Engineer: A tyrosine on a short helix stands out at this site on FlhA, a flagellar biosynthesis protein from Gammaproteobacteria. The binder is a nanobody, and both chains are numbered sequentially, without an antibody scheme.

The target is: MPVITLIPELEQILHQTMQASGGESAGIEPGLAERLQTSLSQATQEQELKGEPAVLLTSGVLRSTLAKFVKNTIPSLRVLSYQEIPDEKQIRIVQAVGN

The starting nanobody is: QVQLVESGGGLVQAGGSLRLSCAASRSDISGLSMGWYRQAPGKQRELVADILKSGAKLYADSVKGRFTIARDNAKNTAYLQMNSLKPEDTAVYYCNAIDKERYEGHLWGQGTQVTVSS

This is the structural model for those sequences.
């Protein structure tokens, strides 16, 4: 299964933001939100052009916030947490977003 | 105090193999994901392989089919078997451990050098 990930530094920033905002996606700084949306849109389009599913794999604490963040803007991007992956599944990391 | 210690790096010829080990000297790793990142000079640190507490395995496209990640929870150790090594695999390899559900217990090792000569 191909997946898109966030680099560790970006995950940390988002985690800190969610703790400060009580888990609301509106707490993401507008500049970061714009860069994140652009990067995820590009990664999603690359997967679609290959005929592969677009899946963002993220930490459990960020899963629902990021799913809400992309729901209306990148509807074809599926967001999963690491716990939602079946034990037998082998995962291929096709891109890390946040560079 | 150091909580993750990498070992097994070194110099190897292209086509060769190395096995990296990451031992957690002061933490129980059974509740954590264990991963390996690498950083070549002038490049960003990239994820190479990750093994979740469930046993699910993640690999970067560039190493899939050549590298195998494993864990031994009884020994608090994760392993990266690296086969068919290429000069492009030359980097400092870092072990990482984290509770991905709670985003807690984020630990990094000091790194071990892997050098692949042609």
């Amino acid at each position: 299964m191909p997946v898109i990930t966030l680099i560790p530094e970006l995950e940390q920033i988002l985690h800190q933001t969610m703790q400060a905002s009580g888990g609301e996606s509106a707490g993401i700084e507008p500049g970061l939100a714009e860069r994140l949306q652009t990067s995820l849109s590009q990664a999603t389009q690359e997967q679609e052009l290959k005929g592969e599913p677009a899946v963002l794999l993220t930490s459990g604490v960020l899963r629902s916030t990021l799913a809400k963040f992309v729901k209306n803007t990148i509807p074809s991007l599926r967001v999963l947490s690491y716990q939602e992956i079946p034990d037998e599944k082998q995962i291929r990391i096709v891109q890390a977003v946040g560079n | 105090q150091v909580q993750l210690v990498e070992s097994g790096g070194g110099l190897v010829q292209a086509g060769g193999s190395l096995r990296l080990s990451c031992a957690a000297s002061r933490s129980d790793i059974s509740g954590l994901s264990m991963g390996w990142y690498r950083q070549a000079p002038g490049k960003q640190r990239e994820l190479v392989a990750d093994i979740l507490k469930s046993g699910a395995k993640l690999y970067a496209d560039s190493v899939k089919g050549r590298f195998t990640i494993a864990r031994d929870n009884a020994k608090n150790t994760a392993y990266l078997q690296m086969n068919s090594l290429k000069p492009e695999d030359t980097a400092v390899y870092y072990c990482n451990a984290i509770d991905k559900e709670r985003y807690e217990g984020h630990l990094w090792g000091q790194g071990t050098q892997v050098t692949v000569s042609s």

How do they meet?

Analyst: That tyrosine, target Tyr82, touches both the CDR2 and CDR3 loops of the binder. CDR2 also pairs its backbone with the target strand carrying Ile91 and Ile93, while CDR3 reaches the helix bearing Glu11 and His15. All structures and binding outcomes here are computed predictions, not measurements.

Engineer: What happens with valine in place of Tyr103, in the binder's CDR3?

Analyst: Predicted affinity is far lower. Tyrosine lies against target Glu11, Gln12 and His15 and hydrogen-bonds to the Gln12 backbone. With valine, no reliable binding arrangement emerges, perhaps because it is too short to reach that helix. The starting design remains the incumbent.

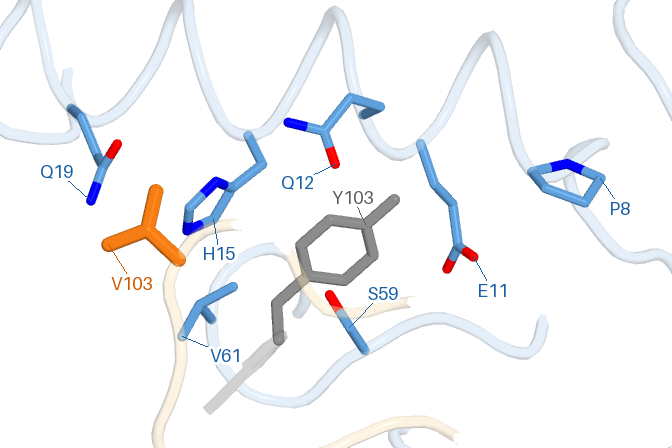
Valine (orange) in place of Tyr103 (gray), overlaid on the earlier pose, with target Glu11, Gln12 and His15 in blue. In every panel, a dashed line is a polar contact in that particular model; the description keeps to bonds found in a majority of the models.

Engineer: And arginine in place of both Leu52 and Tyr59, in CDR2?

Analyst: That gives much lower predicted affinity too. Leu52 normally meets target Tyr82, and Tyr59 bonds through its backbone to target Ile91 and Ile93. The variant cannot be placed with confidence. Charge may suit this hydrophobic area poorly, but neither substitution is isolated.

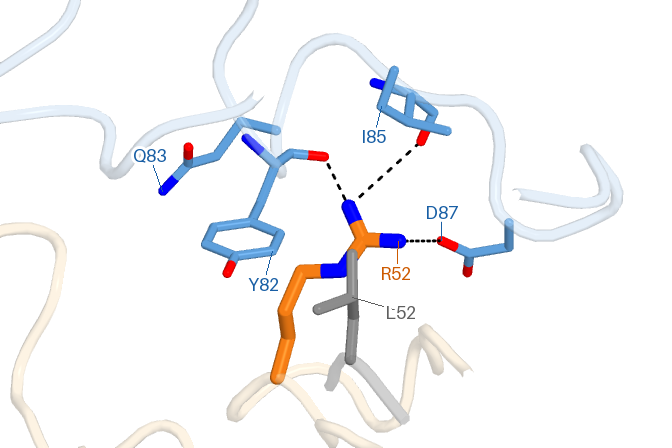
Arginine in place of Leu52, near target Tyr82, Gln83 and Asp87.

Engineer: What about threonine in place of Lys100, in CDR3?

Analyst: Predicted affinity falls sharply. Lysine rests on target Tyr82 and shares a backbone hydrogen bond with target Gly60, whereas the threonine variant finds no dependable pose. A short, branched side chain may be unable to replace lysine's long hydrocarbon stem.

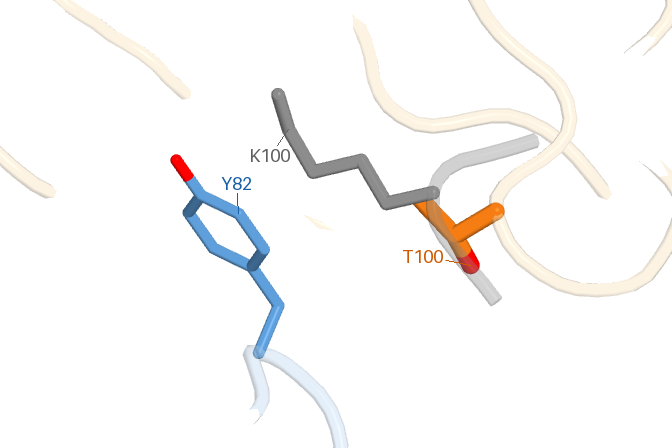
Threonine in place of Lys100, overlaid on the earlier pose beside target Tyr82.

Engineer: How does glutamine in place of Lys57, in CDR2, fare?

Analyst: Predicted affinity is about the same, so the incumbent stays. Glutamine keeps the backbone bond to target Ile91, adds one to Lys89 and touches Gln90, without evident benefit.

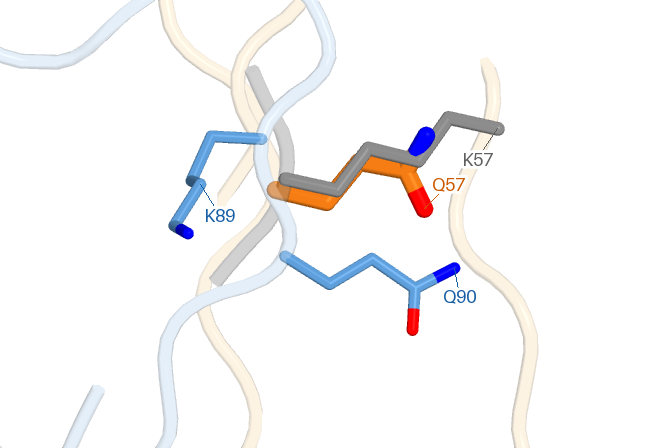
Glutamine in place of Lys57, beside target Lys89 and Gln90.

Engineer: What does leucine in place of Tyr103 do?

Analyst: Predicted affinity is higher, and this becomes the incumbent. Leucine gives up tyrosine's contacts with target Gln12, keeps Glu11 and His15, and gains Ser59, Val61 and Leu62. It seems to fit a partly hydrophobic recess between helices, which the ring misses and valine may be too short to fill.

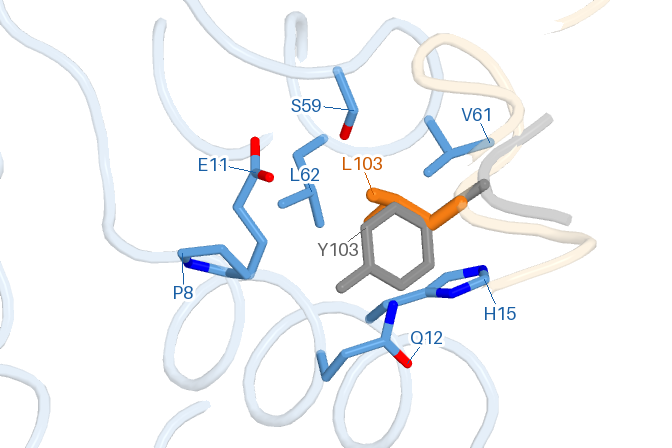
Leucine in place of Tyr103, among target Glu11, His15, Val61 and Leu62.

Engineer: This round has tyrosine in place of Gly55 and methionine in place of Leu58, both in CDR2. What follows?

Analyst: The pair raises predicted affinity, and both are carried forward. Tyrosine lies against target Glu88, which glycine only grazes. Methionine keeps leucine's contacts with target Ile91 and Ile93 and, relative to the incumbent, adds Leu57 and Tyr82. Binder Ser54 also gains contact with target Asp87 and a backbone bond to Glu88. Either substitution could be responsible.

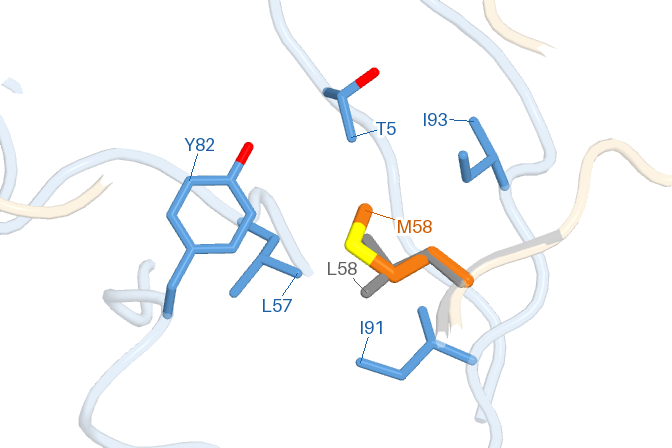
Methionine in place of Leu58, among target Leu57, Tyr82, Ile91 and Ile93.

Engineer: And tyrosine in place of Arg102, in CDR3?

Analyst: There is little change in predicted affinity, and arginine stays. Both side chains merely brush target His15 and Val61, which may explain the tolerance, although neighbouring binder Glu101 loses some contacts.

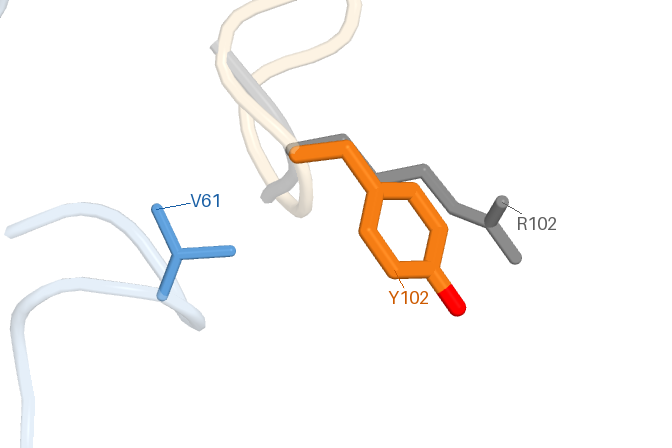
Tyrosine in place of Arg102, near target Val61.

Engineer: What about threonine in place of Lys57, with leucine in place of Met58?

Analyst: Predicted affinity rises, making this the incumbent. Threonine keeps the backbone bonds to target Lys89 and Ile91 but loses lysine's contact with Gln90. Leucine retains target Tyr82, Ile91 and Ile93 while releasing Leu57. These contacts don't explain the gain. Threonine's preference for strand conformations might help, but its effect is not isolated.

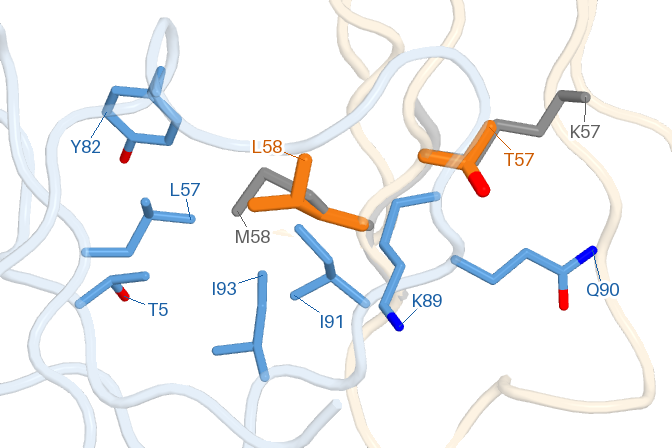
Threonine in place of Lys57 and leucine in place of Met58, with target Tyr82, Lys89, Ile91 and Ile93.

Engineer: How about isoleucine in place of Leu58 and tyrosine in place of Lys100?

Analyst: Together they lower predicted affinity, so neither is kept. Isoleucine touches the same residues as leucine, and tyrosine keeps target Tyr82 while adding a backbone bond to Gly60. However, binder Glu101 loses hydrogen bonds to target Gly60 and Tyr82. The ring may disturb CDR3, or isoleucine may fit less snugly.

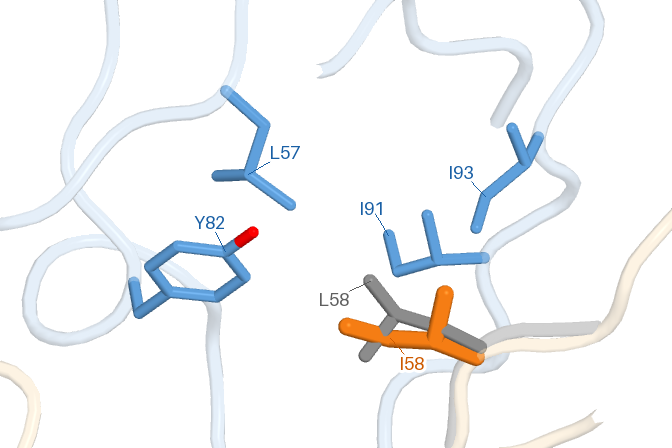
Isoleucine in place of Leu58, among target Tyr82, Ile91 and Ile93.

Engineer: What comes of arginine in place of Ser54, in CDR2?

Analyst: Predicted affinity holds roughly level, and serine stays. Either residue touches target Asp87 and bonds to the Glu88 backbone. Despite those acidic neighbours, the new arginine forms no salt bridge. One appears elsewhere, between binder Arg45 and target Glu9, without a clear gain.

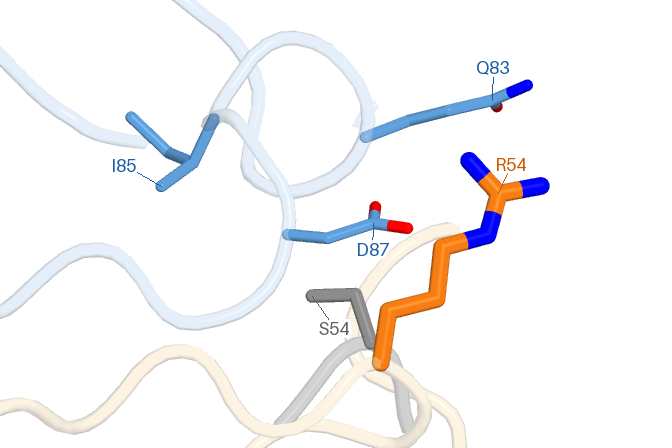
Arginine in place of Ser54, near target Gln83, Ile85 and Asp87.

Engineer: And glycine in place of Tyr55, with phenylalanine in place of Leu103?

Analyst: This variant has lower predicted affinity than the incumbent. Glycine hardly reaches target Glu88, and binder Ser54 loses its backbone bond there. Phenylalanine sits on target Glu11, Gln12 and His15, abandoning Ser59, Val61 and Leu62. Both loops lose contacts, so either could account for the drop.

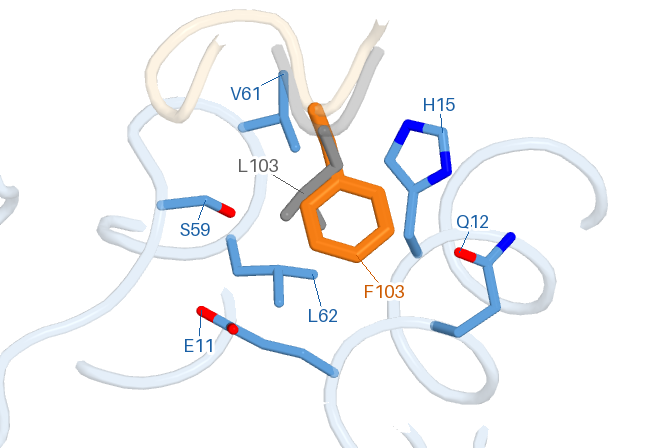
Phenylalanine in place of Leu103, with target Glu11, Gln12, His15 and Val61.

Engineer: What does tyrosine in place of Glu101, in CDR3, give?

Analyst: Essentially unchanged predicted affinity, so glutamate stays. It hydrogen-bonds to the target backbone at Gly60, Val61, Tyr82 and Gln83, whereas tyrosine only leans on Gln83. New contacts from binder Gln44 to target Asn99 and binder His106 to target Pro8 may compensate, or the network may contribute less than it appears to.

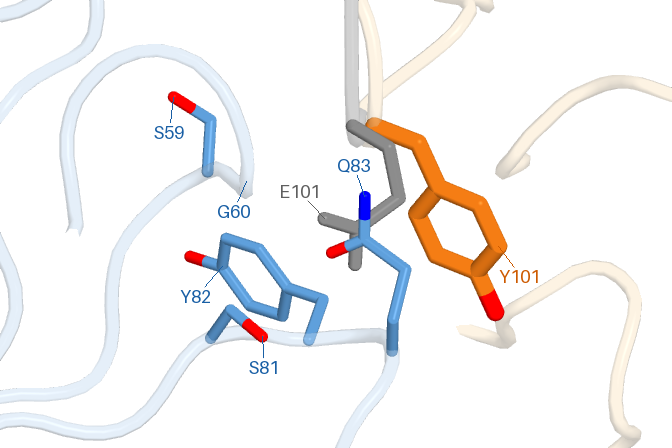
Tyrosine in place of Glu101, near target Gly60, Tyr82 and Gln83.

Engineer: This round pairs histidine in place of Tyr59 with phenylalanine in place of Leu103. How does it compare?

Analyst: Predicted affinity is lower, and the incumbent stands. Histidine preserves the backbone bonds to target Ile91 and Ile93. Phenylalanine again trades the recess for target Gln12, and binder Glu101 loses bonds to target Gly60 and Val61. Suspicion falls on phenylalanine, though neither round tests it alone.

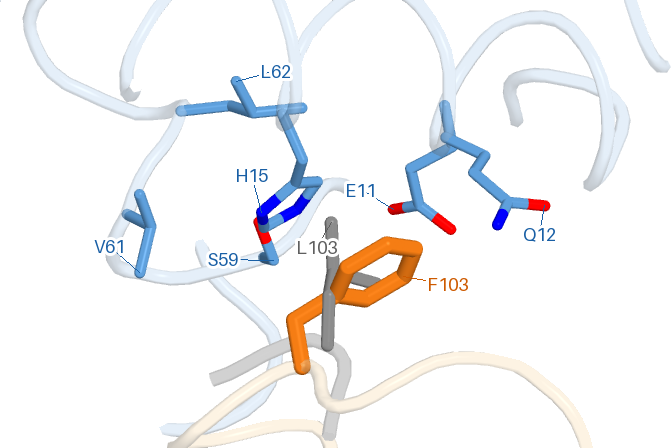
Phenylalanine in place of Leu103, beside target His15, Ser59, Val61 and Leu62.

Engineer: What about phenylalanine in place of Leu52?

Analyst: It lowers predicted affinity greatly. Both residues touch target Tyr82, so the contacts alone offer no explanation. The space beside that ring may accommodate leucine better than a bulkier, flat side chain.

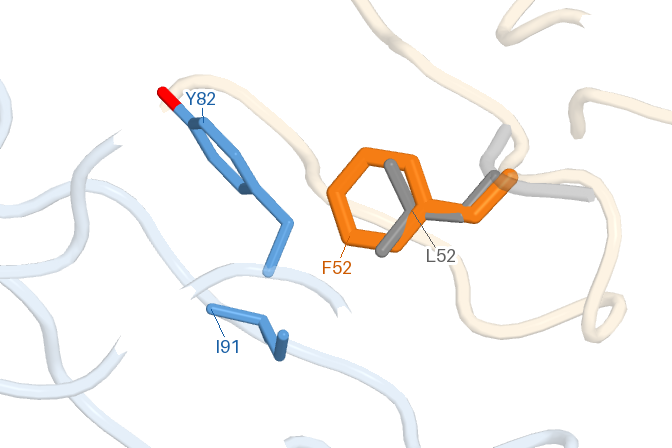
Phenylalanine in place of Leu52, beside target Tyr82 and Ile91.

Engineer: And asparagine in place of Tyr55, with tyrosine in place of Leu103?

Analyst: Predicted affinity is much lower. Asparagine scarcely meets target Glu88, where the ring lay. Tyr103 regains its bond to the target Gln12 backbone but leaves Ser59, Val61 and Leu62, and binder Glu101 loses bonds to target Gly60 and Val61. The restored bond apparently cannot offset the combined losses.

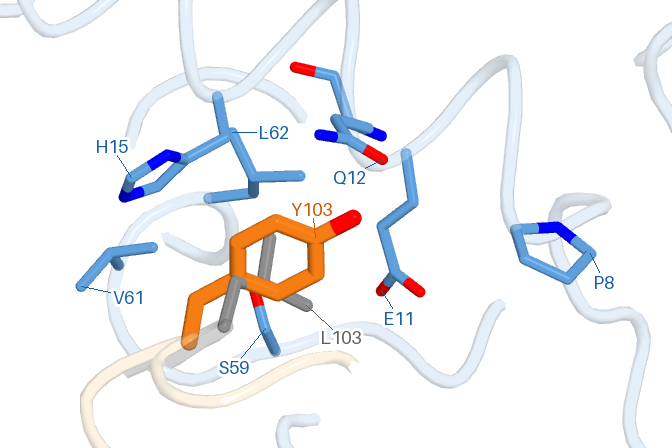
Tyrosine in place of Leu103, with target Glu11, Gln12, His15 and Leu62.

Engineer: What happens with glycine in place of Ala56, in CDR2, and alanine in place of Leu103?

Analyst: A steep fall in predicted affinity follows. In the incumbent, Ala56 touches target Lys89 and Leu103 occupies the recess, but this variant has no convincing pose. Trimming both side chains probably costs packing, and glycine may also loosen CDR2.

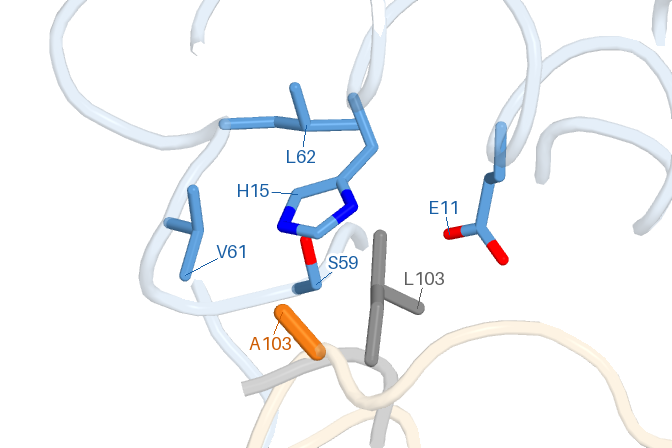
Alanine in place of Leu103, near target Glu11, His15, Val61 and Leu62.

Engineer: How about isoleucine in place of Leu52, with leucine in place of His106 in CDR3?

Analyst: Predicted affinity is far lower, so neither is adopted. Isoleucine still touches target Tyr82, and neither residue at binder position 106 makes a consistent contact. The nanobody shifts, however. Its Lys100 gains a salt bridge to target Glu11, while its Tyr37 leaves target Pro8 and its Ser54 leaves target Asp87 and Glu88. Isoleucine's branching near the backbone could cause this, but so could the other substitution.

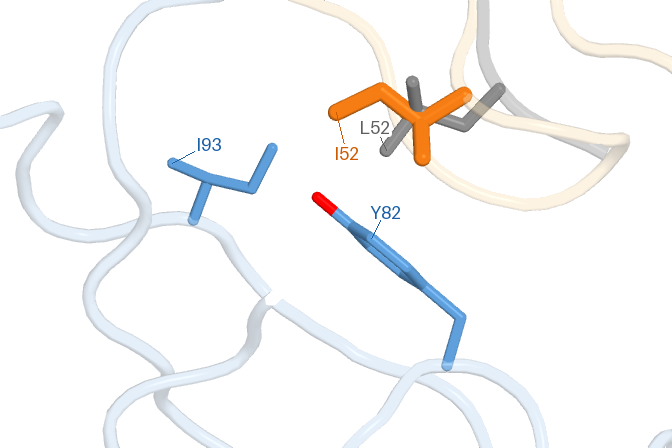
Isoleucine in place of Leu52 near target Tyr82 and Ile93, with the earlier binder overlaid on the variant's pose.

Engineer: Which design is best overall?

Analyst: The incumbent, with tyrosine in place of Gly55, threonine in place of Lys57 and leucine in place of Tyr103. Its predicted affinity is far higher than the starting design's, and its interface is modelled with confidence.

Its sequence is: QVQLVESGGGLVQAGGSLRLSCAASRSDISGLSMGWYRQAPGKQRELVADILKSYATLYADSVKGRFTIARDNAKNTAYLQMNSLKPEDTAVYYCNAIDKERLEGHLWGQGTQVTVSS

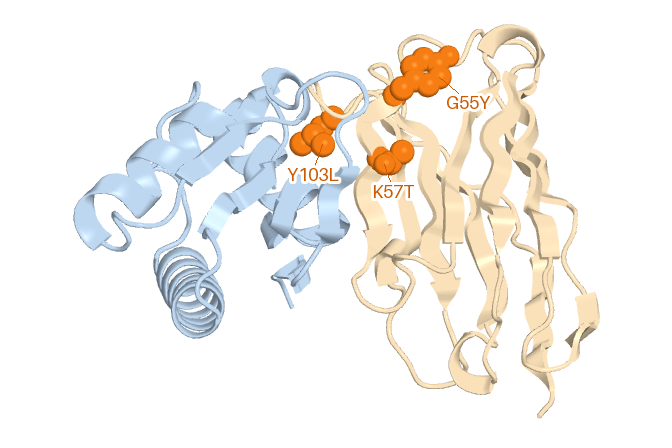
The whole final complex, with the target pale blue, the binder pale orange and side chains that differ from the start as orange spheres.

Engineer: So what does this target want from a binder?

Analyst: The predictions favor a CDR2 that pairs its backbone with the target from Glu88 to Ile93. Binder Leu52 and Leu58 lie against target Tyr82, with Leu58 also covering Ile91 and Ile93. Tyrosine at binder position 55 and threonine at 57 belong to the favored combination, though each arrives alongside another substitution. The framework adds untested support, with Tyr37 on target Pro8, Leu47 on target Ile93 and Asp61 in a salt bridge with target Arg92.

In CDR3, they favor the long side chain of Lys100 against target Tyr82, and a medium-sized aliphatic leucine at 103 reaching target Val61 and Leu62. Binder positions 54, 101 and 102 each tolerate the one alternative tried.

They argue against smaller or aromatic residues at 103, threonine at 100 and phenylalanine at 52, and every variant that replaces Leu52 fares far worse. At this site, a side chain's fit appears to matter more than extra hydrogen bonds.